The binder covered a mostly helical patch on an ECF-subfamily RNA polymerase sigma-70 factor from unclassified Oscillospiraceae, a surface of tyrosines and aliphatic side chains mixed with charged ones.

Target sequence: MEYVNQYADDVLRLCVYYLGGIEDAKEAFLQVFSEAARKGNPKRTTLFSIVRNVCVADVFPDDNEEELFKYYFGLNDREISEILGKRVLVGA

Starting nanobody: QVQLQESGGGLVMTGGSLRLSCAVSGRTDGILIFAWFRQAPGKEREFVSGMNTIFRITYSADSVKDRFTISRDKTKNTVYLQMNSLKPEDTAVYYCAASRNPDFGGRLRLEEVDYWGQGTQVTVSS

The predicted pose of the binder on its target:
Amino acid sequence: MEYVNQYADDVLRLCVYYLGGIEDAKEAFLQVFSEAARKGNPKRTTLFSIVRNVCVADVFPDDNEEELFKYYFGLNDREISEILGKRVLVGA
Amino acid sequence: QVQLQESGGGLVMTGGSLRLSCAVSGRTDGILIFAWFRQAPGKEREFVSGMNTIFRITYSADSVKDRFTISRDKTKNTVYLQMNSLKPEDTAVYYCAASRNPDFGGRLRLEEVDYWGQGTQVTVSS
């Protein structure tokens, strides 16, 4: 699948961010792509939403998440809103 | 726009310890790596240790691995270099550096540095 090759590194790195290490991230990485397979050809923001759902229970204790999306992944406010749902629709 | 100010350098005996501080001010949003470099007389400035601010991954040059530790206190806007088991070959001017480079690890190449401090001298004597 083309999207797996295209986004595998991004997905793994986001899993590392949420879970705090490579070893913990490997299982989540496989689960993310297992769930993504049901969505046909998911775009990057859809994959990141899946990562978030797999890795984050209710509350994420780290406040760097929006900085990660904006500066590391280069996402705009609309893309960030798509990943986070309605909480970031106003671009905060 | 980012200002870096080193402190804590000085003269120390072989086997001693020293902690360098780097006060960070200005517009730090988007800084992804903080690092320490050093430059001994007659040598190129070289990477010592660095950290990714988001993934909290650190990386140290082989020559200082297990002796030097980079850390950050975000509430104080300060980056530290803890230097243990110092040797005469560690004598150099130490520079704080910052980069907006979207790299995953804590490694930073000289040409990727966006902001430099003025440096602080560390001298290790026998």
């Amino acid at each position: 699948m083309e999207y797996v090759n295209q986004y595998a590194d991004d997905v793994l790195r986001l899993c590392v961010y949420y879970l705090g290490g490579i070893e913990d991230a490997k299982e989540a990485f496989l689960q993310v792509f297992s769930e993504a397979a049901r969505k046909g050809n998911p775009k990057r923001t859809t994959l990141f939403s899946i990562v978030r759902n797999v890795c984050v229970a209710d509350v994420f204790p780290d406040d760097n998440e929006e900085e990660l999306f904006k500066y590391y992944f280069g996402l705009n406010d609309r893309e960030i809103s798509e990943i986070l749902g309605k909480r970031v629709l106003v671009g905060a | 726009q980012v200002q870096l100010q080193e402190s804590g350098g000085g003269l120390v005996m072989t086997g001693g310890s020293l902690r360098l501080s780097c006060a960070v001010s200005g517009r730090t949003d988007g800084i992804l790596i903080f690092a320490w470099f050093r430059q001994a007389p007659g040598k190129e400035r070289e990477f010592v240790s660095g950290m990714n601010t988001i993934f909290r991954i650190t990386y140290s040059a082989d020559s200082v691995k297990d002796r030097f530790t980079i850390s950050r206190d975000k509430t104080k806007n300060t980056v530290y270099l803890q230097m243990n088991s110092l040797k005469p070959e560690d004598t150099a001017v130490y520079y704080c550096a910052a980069s907006r480079n979207p790299d995953f690890g804590g490694r930073l190449r000289l040409e990727e540095v966006d902001y430099w401090g003025q440096g602080t001298q560390v001298t290790v004597s026998s």

Residues are numbered sequentially along each chain, without an antibody numbering scheme. All structures and outcomes here came from a structural model and have not been checked by experiment. Each variant was built on the running best, initially the starting nanobody, and compared with it.

The first variant carried F55Y in CDR2, where the binder's Phe55 lay against the target's Arg13, Tyr17, Leu68 and Tyr72. It was predicted to bind worse, and the model could not place it reliably. Tyrosine adds only a hydroxyl, so this site may lack room or a hydrogen-bond partner for one.

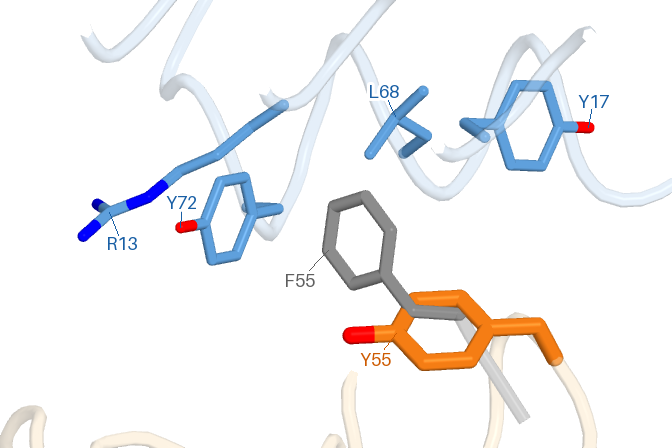
F55Y overlaid on the earlier pose near target Arg13, Tyr17, Leu68 and Tyr72, with the old side chain gray, the new one orange and target residues blue. Here and below, any dashes link polar atoms that lie close in one sampled model; the text counts only contacts that most of the models share.

In CDR3, F104V replaced a ring that rested on the target's Arg13 and Val16. The substitution was expected to reduce affinity. No dependable binding geometry emerged, perhaps because valine is too short to cover the same surface.

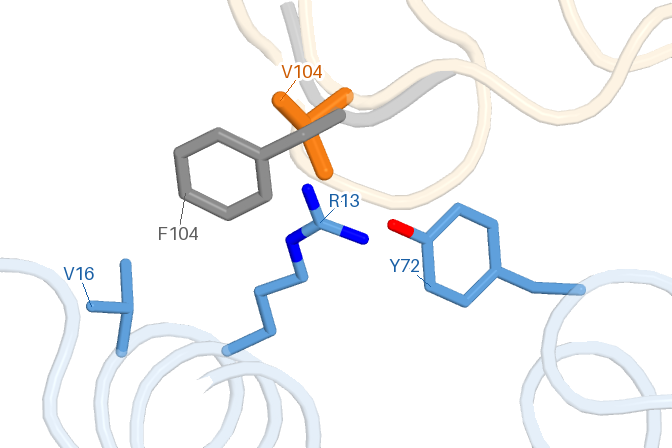
F104V with target Arg13, Val16 and Tyr72.

L32V shortened a CDR1 leucine that touched the target's Tyr71 and Tyr72. By the model, this variant was less likely to bind. Its position on the target was uncertain, and having one carbon fewer may have cost it reach toward the rings.

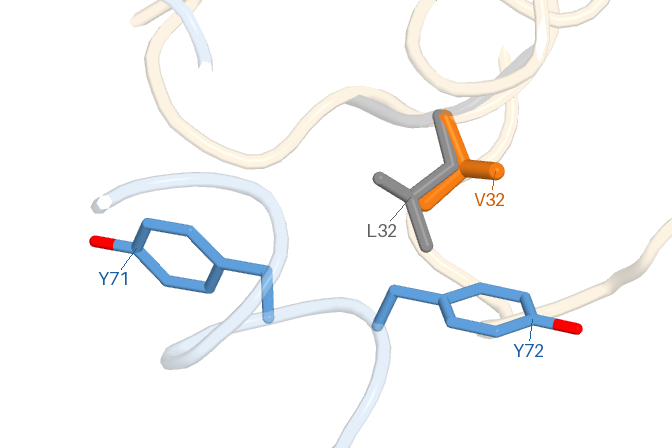
L32V overlaid on the earlier pose, with target Tyr71 and Tyr72.

L32I changed the same leucine, beside the same two tyrosines, into its isomer. This was predicted to strengthen binding, and the variant became the running best. Ile32 contacted only Tyr71, so the contacts alone did not explain the gain. Isoleucine branches like valine but keeps leucine's bulk, a combination that may have suited the loop.

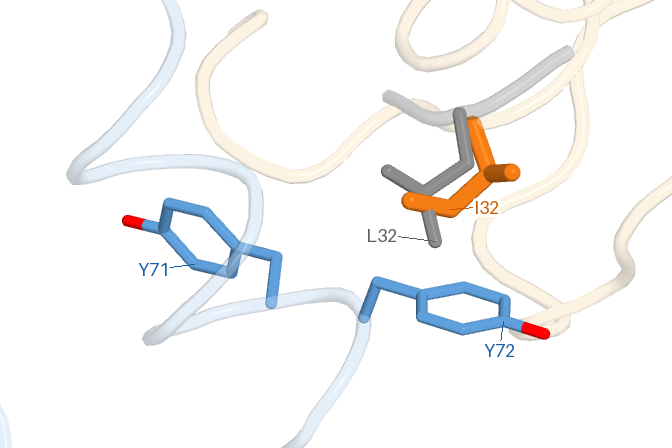
L32I with target Tyr71 and Tyr72.

The next variant combined D29P in CDR1 with I54F in CDR2. Asp29 had leaned on the target's Tyr71, close to the like charge of Glu67, while Ile54 had touched Tyr17, Glu67 and Leu68. The pair was expected to enhance affinity, and both were carried forward. Pro29 kept the Tyr71 contact without the charge, and Phe54 met Asn64, Glu67, Leu68 and Tyr72. Elsewhere, the binder's Ile32 shifted from Tyr71 to Tyr72, and its Phe55 gained Val16. Less repulsion and a broader ring could both have helped, but this variant could not separate them.

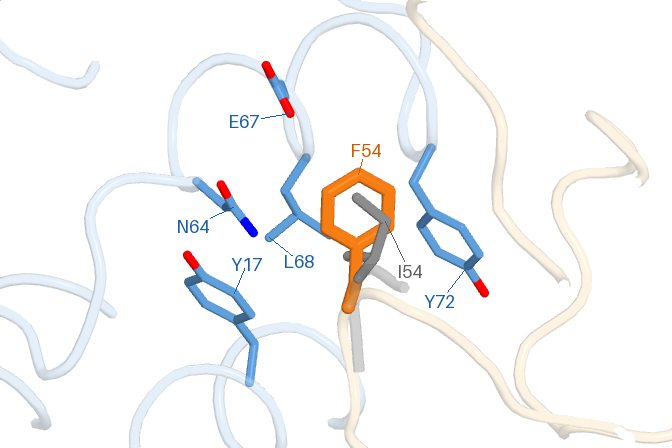
I54F with target Tyr17, Asn64, Glu67, Leu68 and Tyr72.

R56P and D103K came together, replacing a CDR2 arginine that formed a salt bridge with the target's Asp62 and a CDR3 aspartate that grazed Tyr72. The variant was predicted to bind far worse and had no trustworthy placement. Losing the salt bridge, constraining CDR2 with proline or reversing a charge in CDR3 might each have contributed.

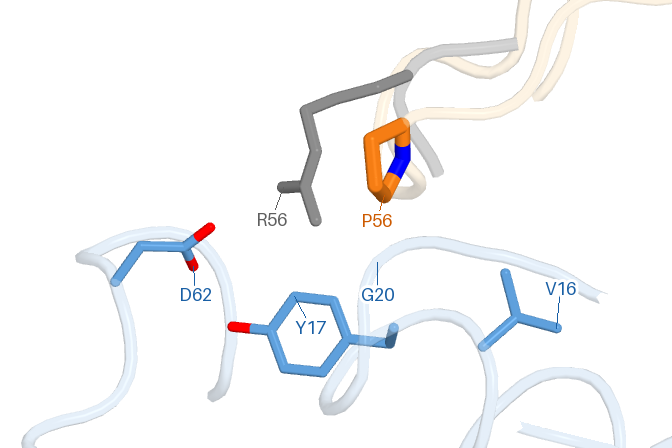
R56P with target Val16, Tyr17, Gly20 and Asp62.

Back in CDR1, G30P replaced a glycine that only brushed the target's Tyr71. The model made this variant more likely to bind, and it became the running best. Pro30 settled against both Glu67 and Tyr71. Its ring probably supplied surface that glycine lacked, and it may also have stiffened the loop.

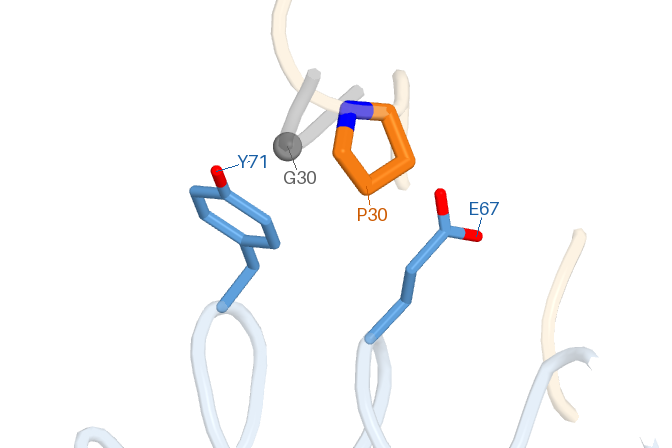
G30P with target Glu67 and Tyr71.

F55D and R56D put two acids into CDR2. Phe55 had been in contact with the target's Arg13, Val16, Tyr17, Leu68 and Tyr72, whereas Arg56 by now just skimmed Gly20. A large loss of affinity was expected, and the model found no convincing complex. Burying a carboxylate among nonpolar groups is costly, which made position 55 a plausible cause, although the two effects were not separated.

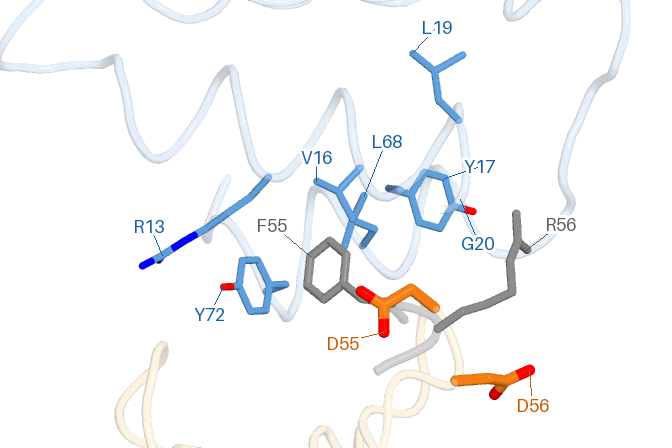
F55D and R56D overlaid on the earlier pose, with target Arg13, Val16, Tyr17, Gly20, Leu68 and Tyr72.

Another variant paired I32F with F104V, enlarging the residue on the target's Tyr72 and shrinking the one on Arg13 and Val16. Together they were predicted to weaken binding greatly, leaving the binding mode unresolved. F104V had already been unfavorable alone in the starting design, so any crowding from Phe32 remained conjecture.

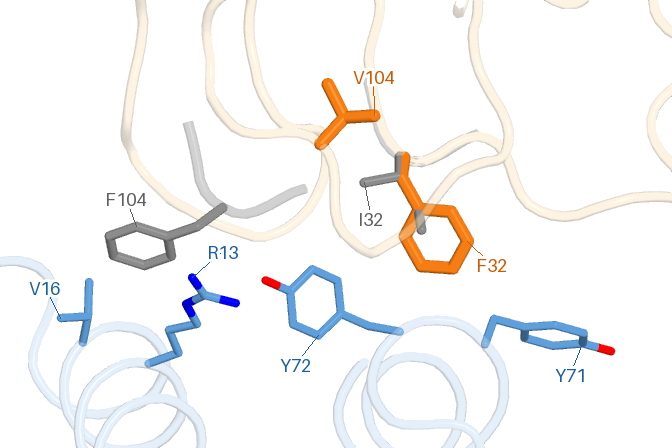
I32F and F104V overlaid on the earlier pose, with target Arg13, Val16, Tyr71 and Tyr72.

F54I restored the original isoleucine in place of a ring that now touched the target's Tyr17, Glu67, Leu68 and Tyr72. This variant was far less likely to bind, by the model. Ile54 kept Tyr17, Leu68 and Tyr72 but lost Glu67, and the binder's Ile32 came away from Tyr72. Tested alone, the reversal showed that Phe54 mattered in this background, probably by filling the space between the target's helices and supporting neighboring contacts.

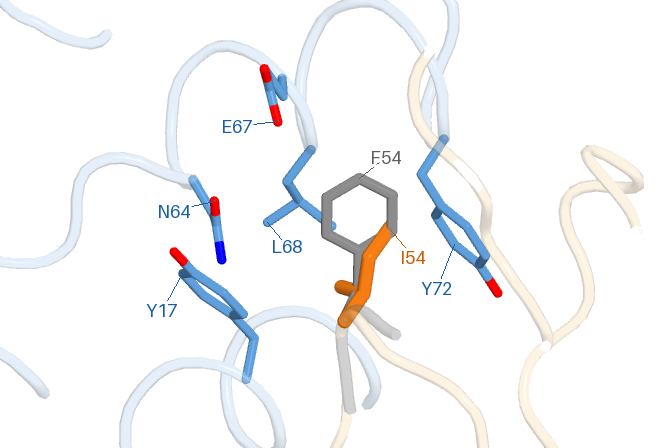
F54I with target Tyr17, Asn64, Glu67, Leu68 and Tyr72.

N101K added a positive charge at a CDR3 position with no lasting contact with the target. Predicted binding was about the same, and the running best kept its asparagine. Lys101 found no steady partner either, which probably explained the indifference.

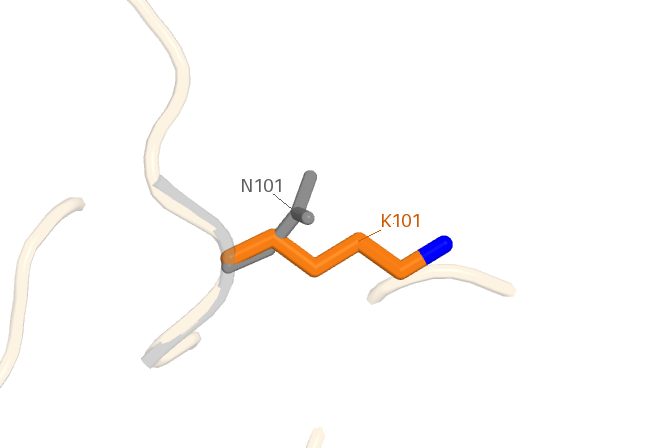
N101K, with no target residue near enough to be drawn.

F55V exchanged the ring lying among the target's Arg13, Val16, Tyr17, Leu68 and Tyr72 for a small, branched side chain. It was expected to reduce affinity sharply, and the model could not settle on an arrangement. Since valine is also nonpolar, hydrophobicity alone seemed insufficient. Taken with the tyrosine result, this suggested a site closely matched to phenylalanine.

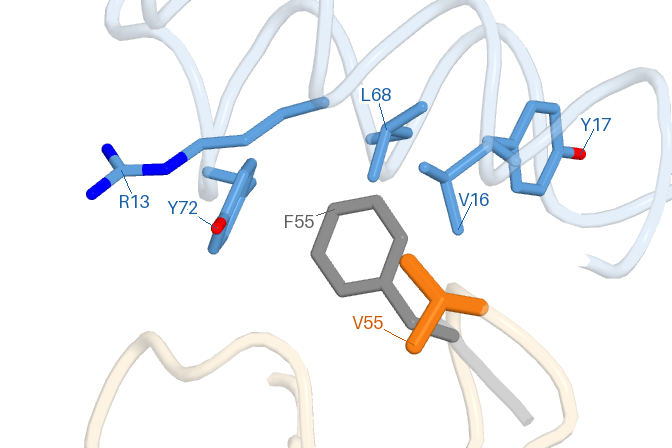
F55V with target Arg13, Val16, Tyr17, Leu68 and Tyr72.

With F104K, the ring on the target's Arg13 and Val16 gave way to a flexible, charged chain. The variant was predicted to bind much worse and could not be positioned with confidence. Like valine, lysine lacks a flat face to lay against these residues, and it may also have been repelled by Arg13.

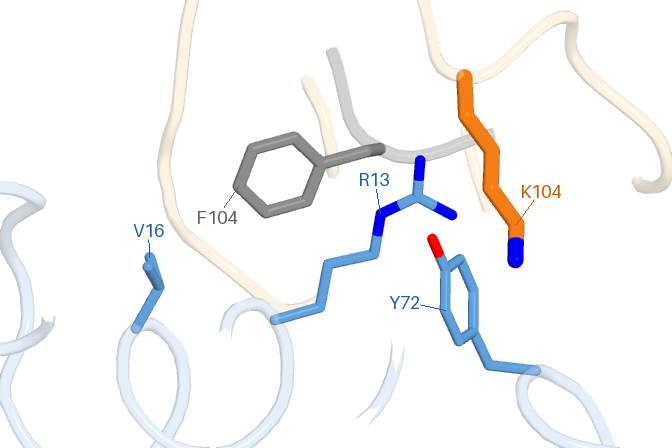
F104K overlaid on the earlier pose, with target Arg13, Val16 and Tyr72.

P30M replaced the CDR1 proline that sat against the target's Glu67 and Tyr71. The substitution was predicted to weaken binding. Met30 retained Tyr71 but lost Glu67. With both glycine and methionine trailing proline, a compact, rigid ring appeared more useful here than flexibility or length.

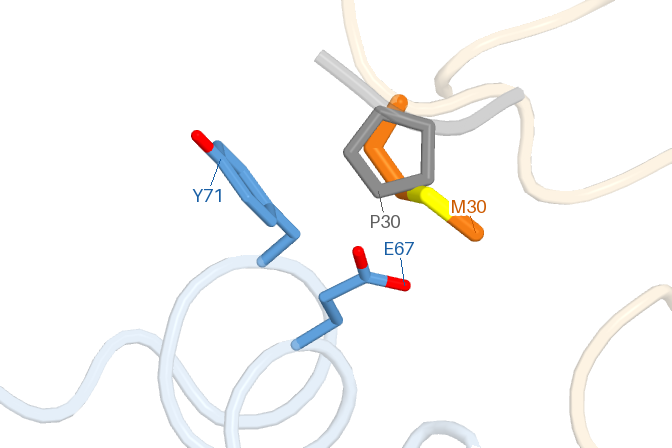
P30M with target Glu67 and Tyr71.

In CDR3, P102W put the largest side chain where a proline had rested on the target's Tyr72. Affinity was expected to fall. Trp102 nevertheless reached Glu67, Leu68, Tyr71 and Tyr72, while the binder's Arg56 gained a hydrogen bond to the Tyr17 backbone and its Ile57 met Val16. However, Pro29 and Pro30 both lost Tyr71, and Ile32 lost Tyr72. The tryptophan seemed to win its contacts by displacing CDR1, at a net cost.

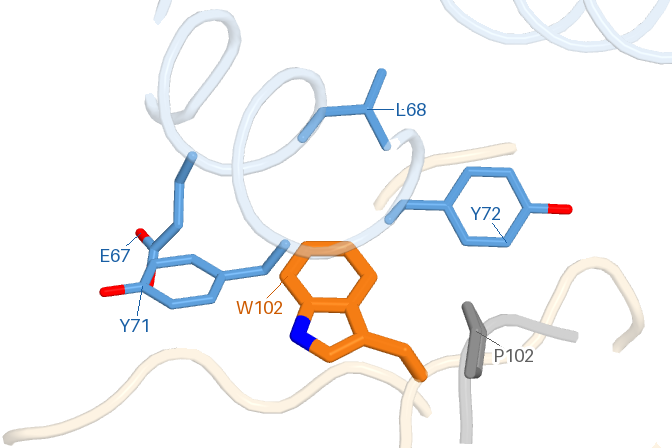
P102W with target Glu67, Leu68, Tyr71 and Tyr72.

D103Q and L110P altered two CDR3 residues, an aspartate at the fringe of the target's Tyr72 and a leucine with no persistent target contact. The variant was about as likely to bind, by the model, and neither substitution was kept. Gln103 still only grazed Tyr72 and Pro110 made no stable contact, suggesting that both positions were peripheral.

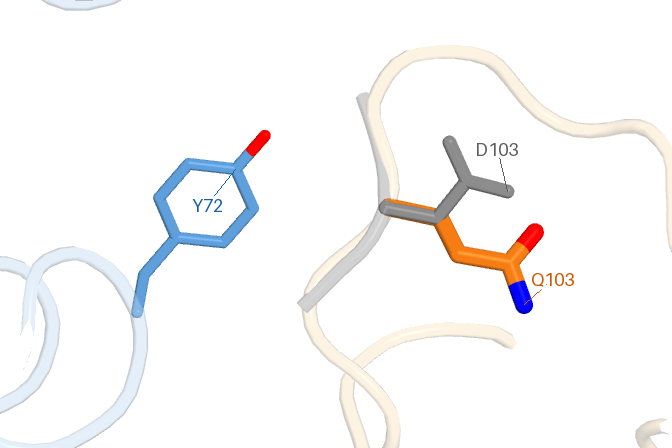
D103Q with target Tyr72.

The best design overall carried D29P, G30P, L32I and I54F. It was predicted to bind far better than the starting nanobody, with a confidently modelled interface.

Final sequence: QVQLQESGGGLVMTGGSLRLSCAVSGRTPPIIIFAWFRQAPGKEREFVSGMNTFFRITYSADSVKDRFTISRDKTKNTVYLQMNSLKPEDTAVYYCAASRNPDFGGRLRLEEVDYWGQGTQVTVSS

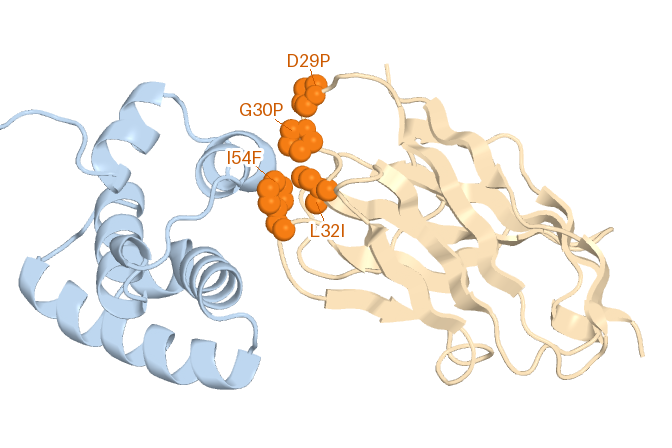
The final complex, with the target pale blue, the binder pale orange and side chains that differ from the start as orange spheres.

Against this target, the predictions favored close nonpolar packing built around three binder phenylalanines. Phe54 spanned the target's Tyr17, Glu67, Leu68 and Tyr72, Phe55 lay among Arg13, Val16, Tyr17, Leu68 and Tyr72, and Phe104 covered Arg13 and Val16. Along the target's Tyr71 and Tyr72, the model preferred compact nonpolar side chains: proline at binder positions 30 and 102 and isoleucine at 32. Pro29 also lay on Tyr71, although its benefit was never isolated, and the framework's Lys74 kept a hydrogen bond to the target's Asn64.

The predictions argued against shrinking any of the three rings, adding a hydroxyl at 55 or a positive charge at 104, shortening 32 to valine, and placing bulk at 102 that could push CDR1 aside. Both paired substitutions that removed Arg56 also fared badly, though its own share was unknown. The changes tried at 101, and at 103 and 110 together, offered no predicted gain.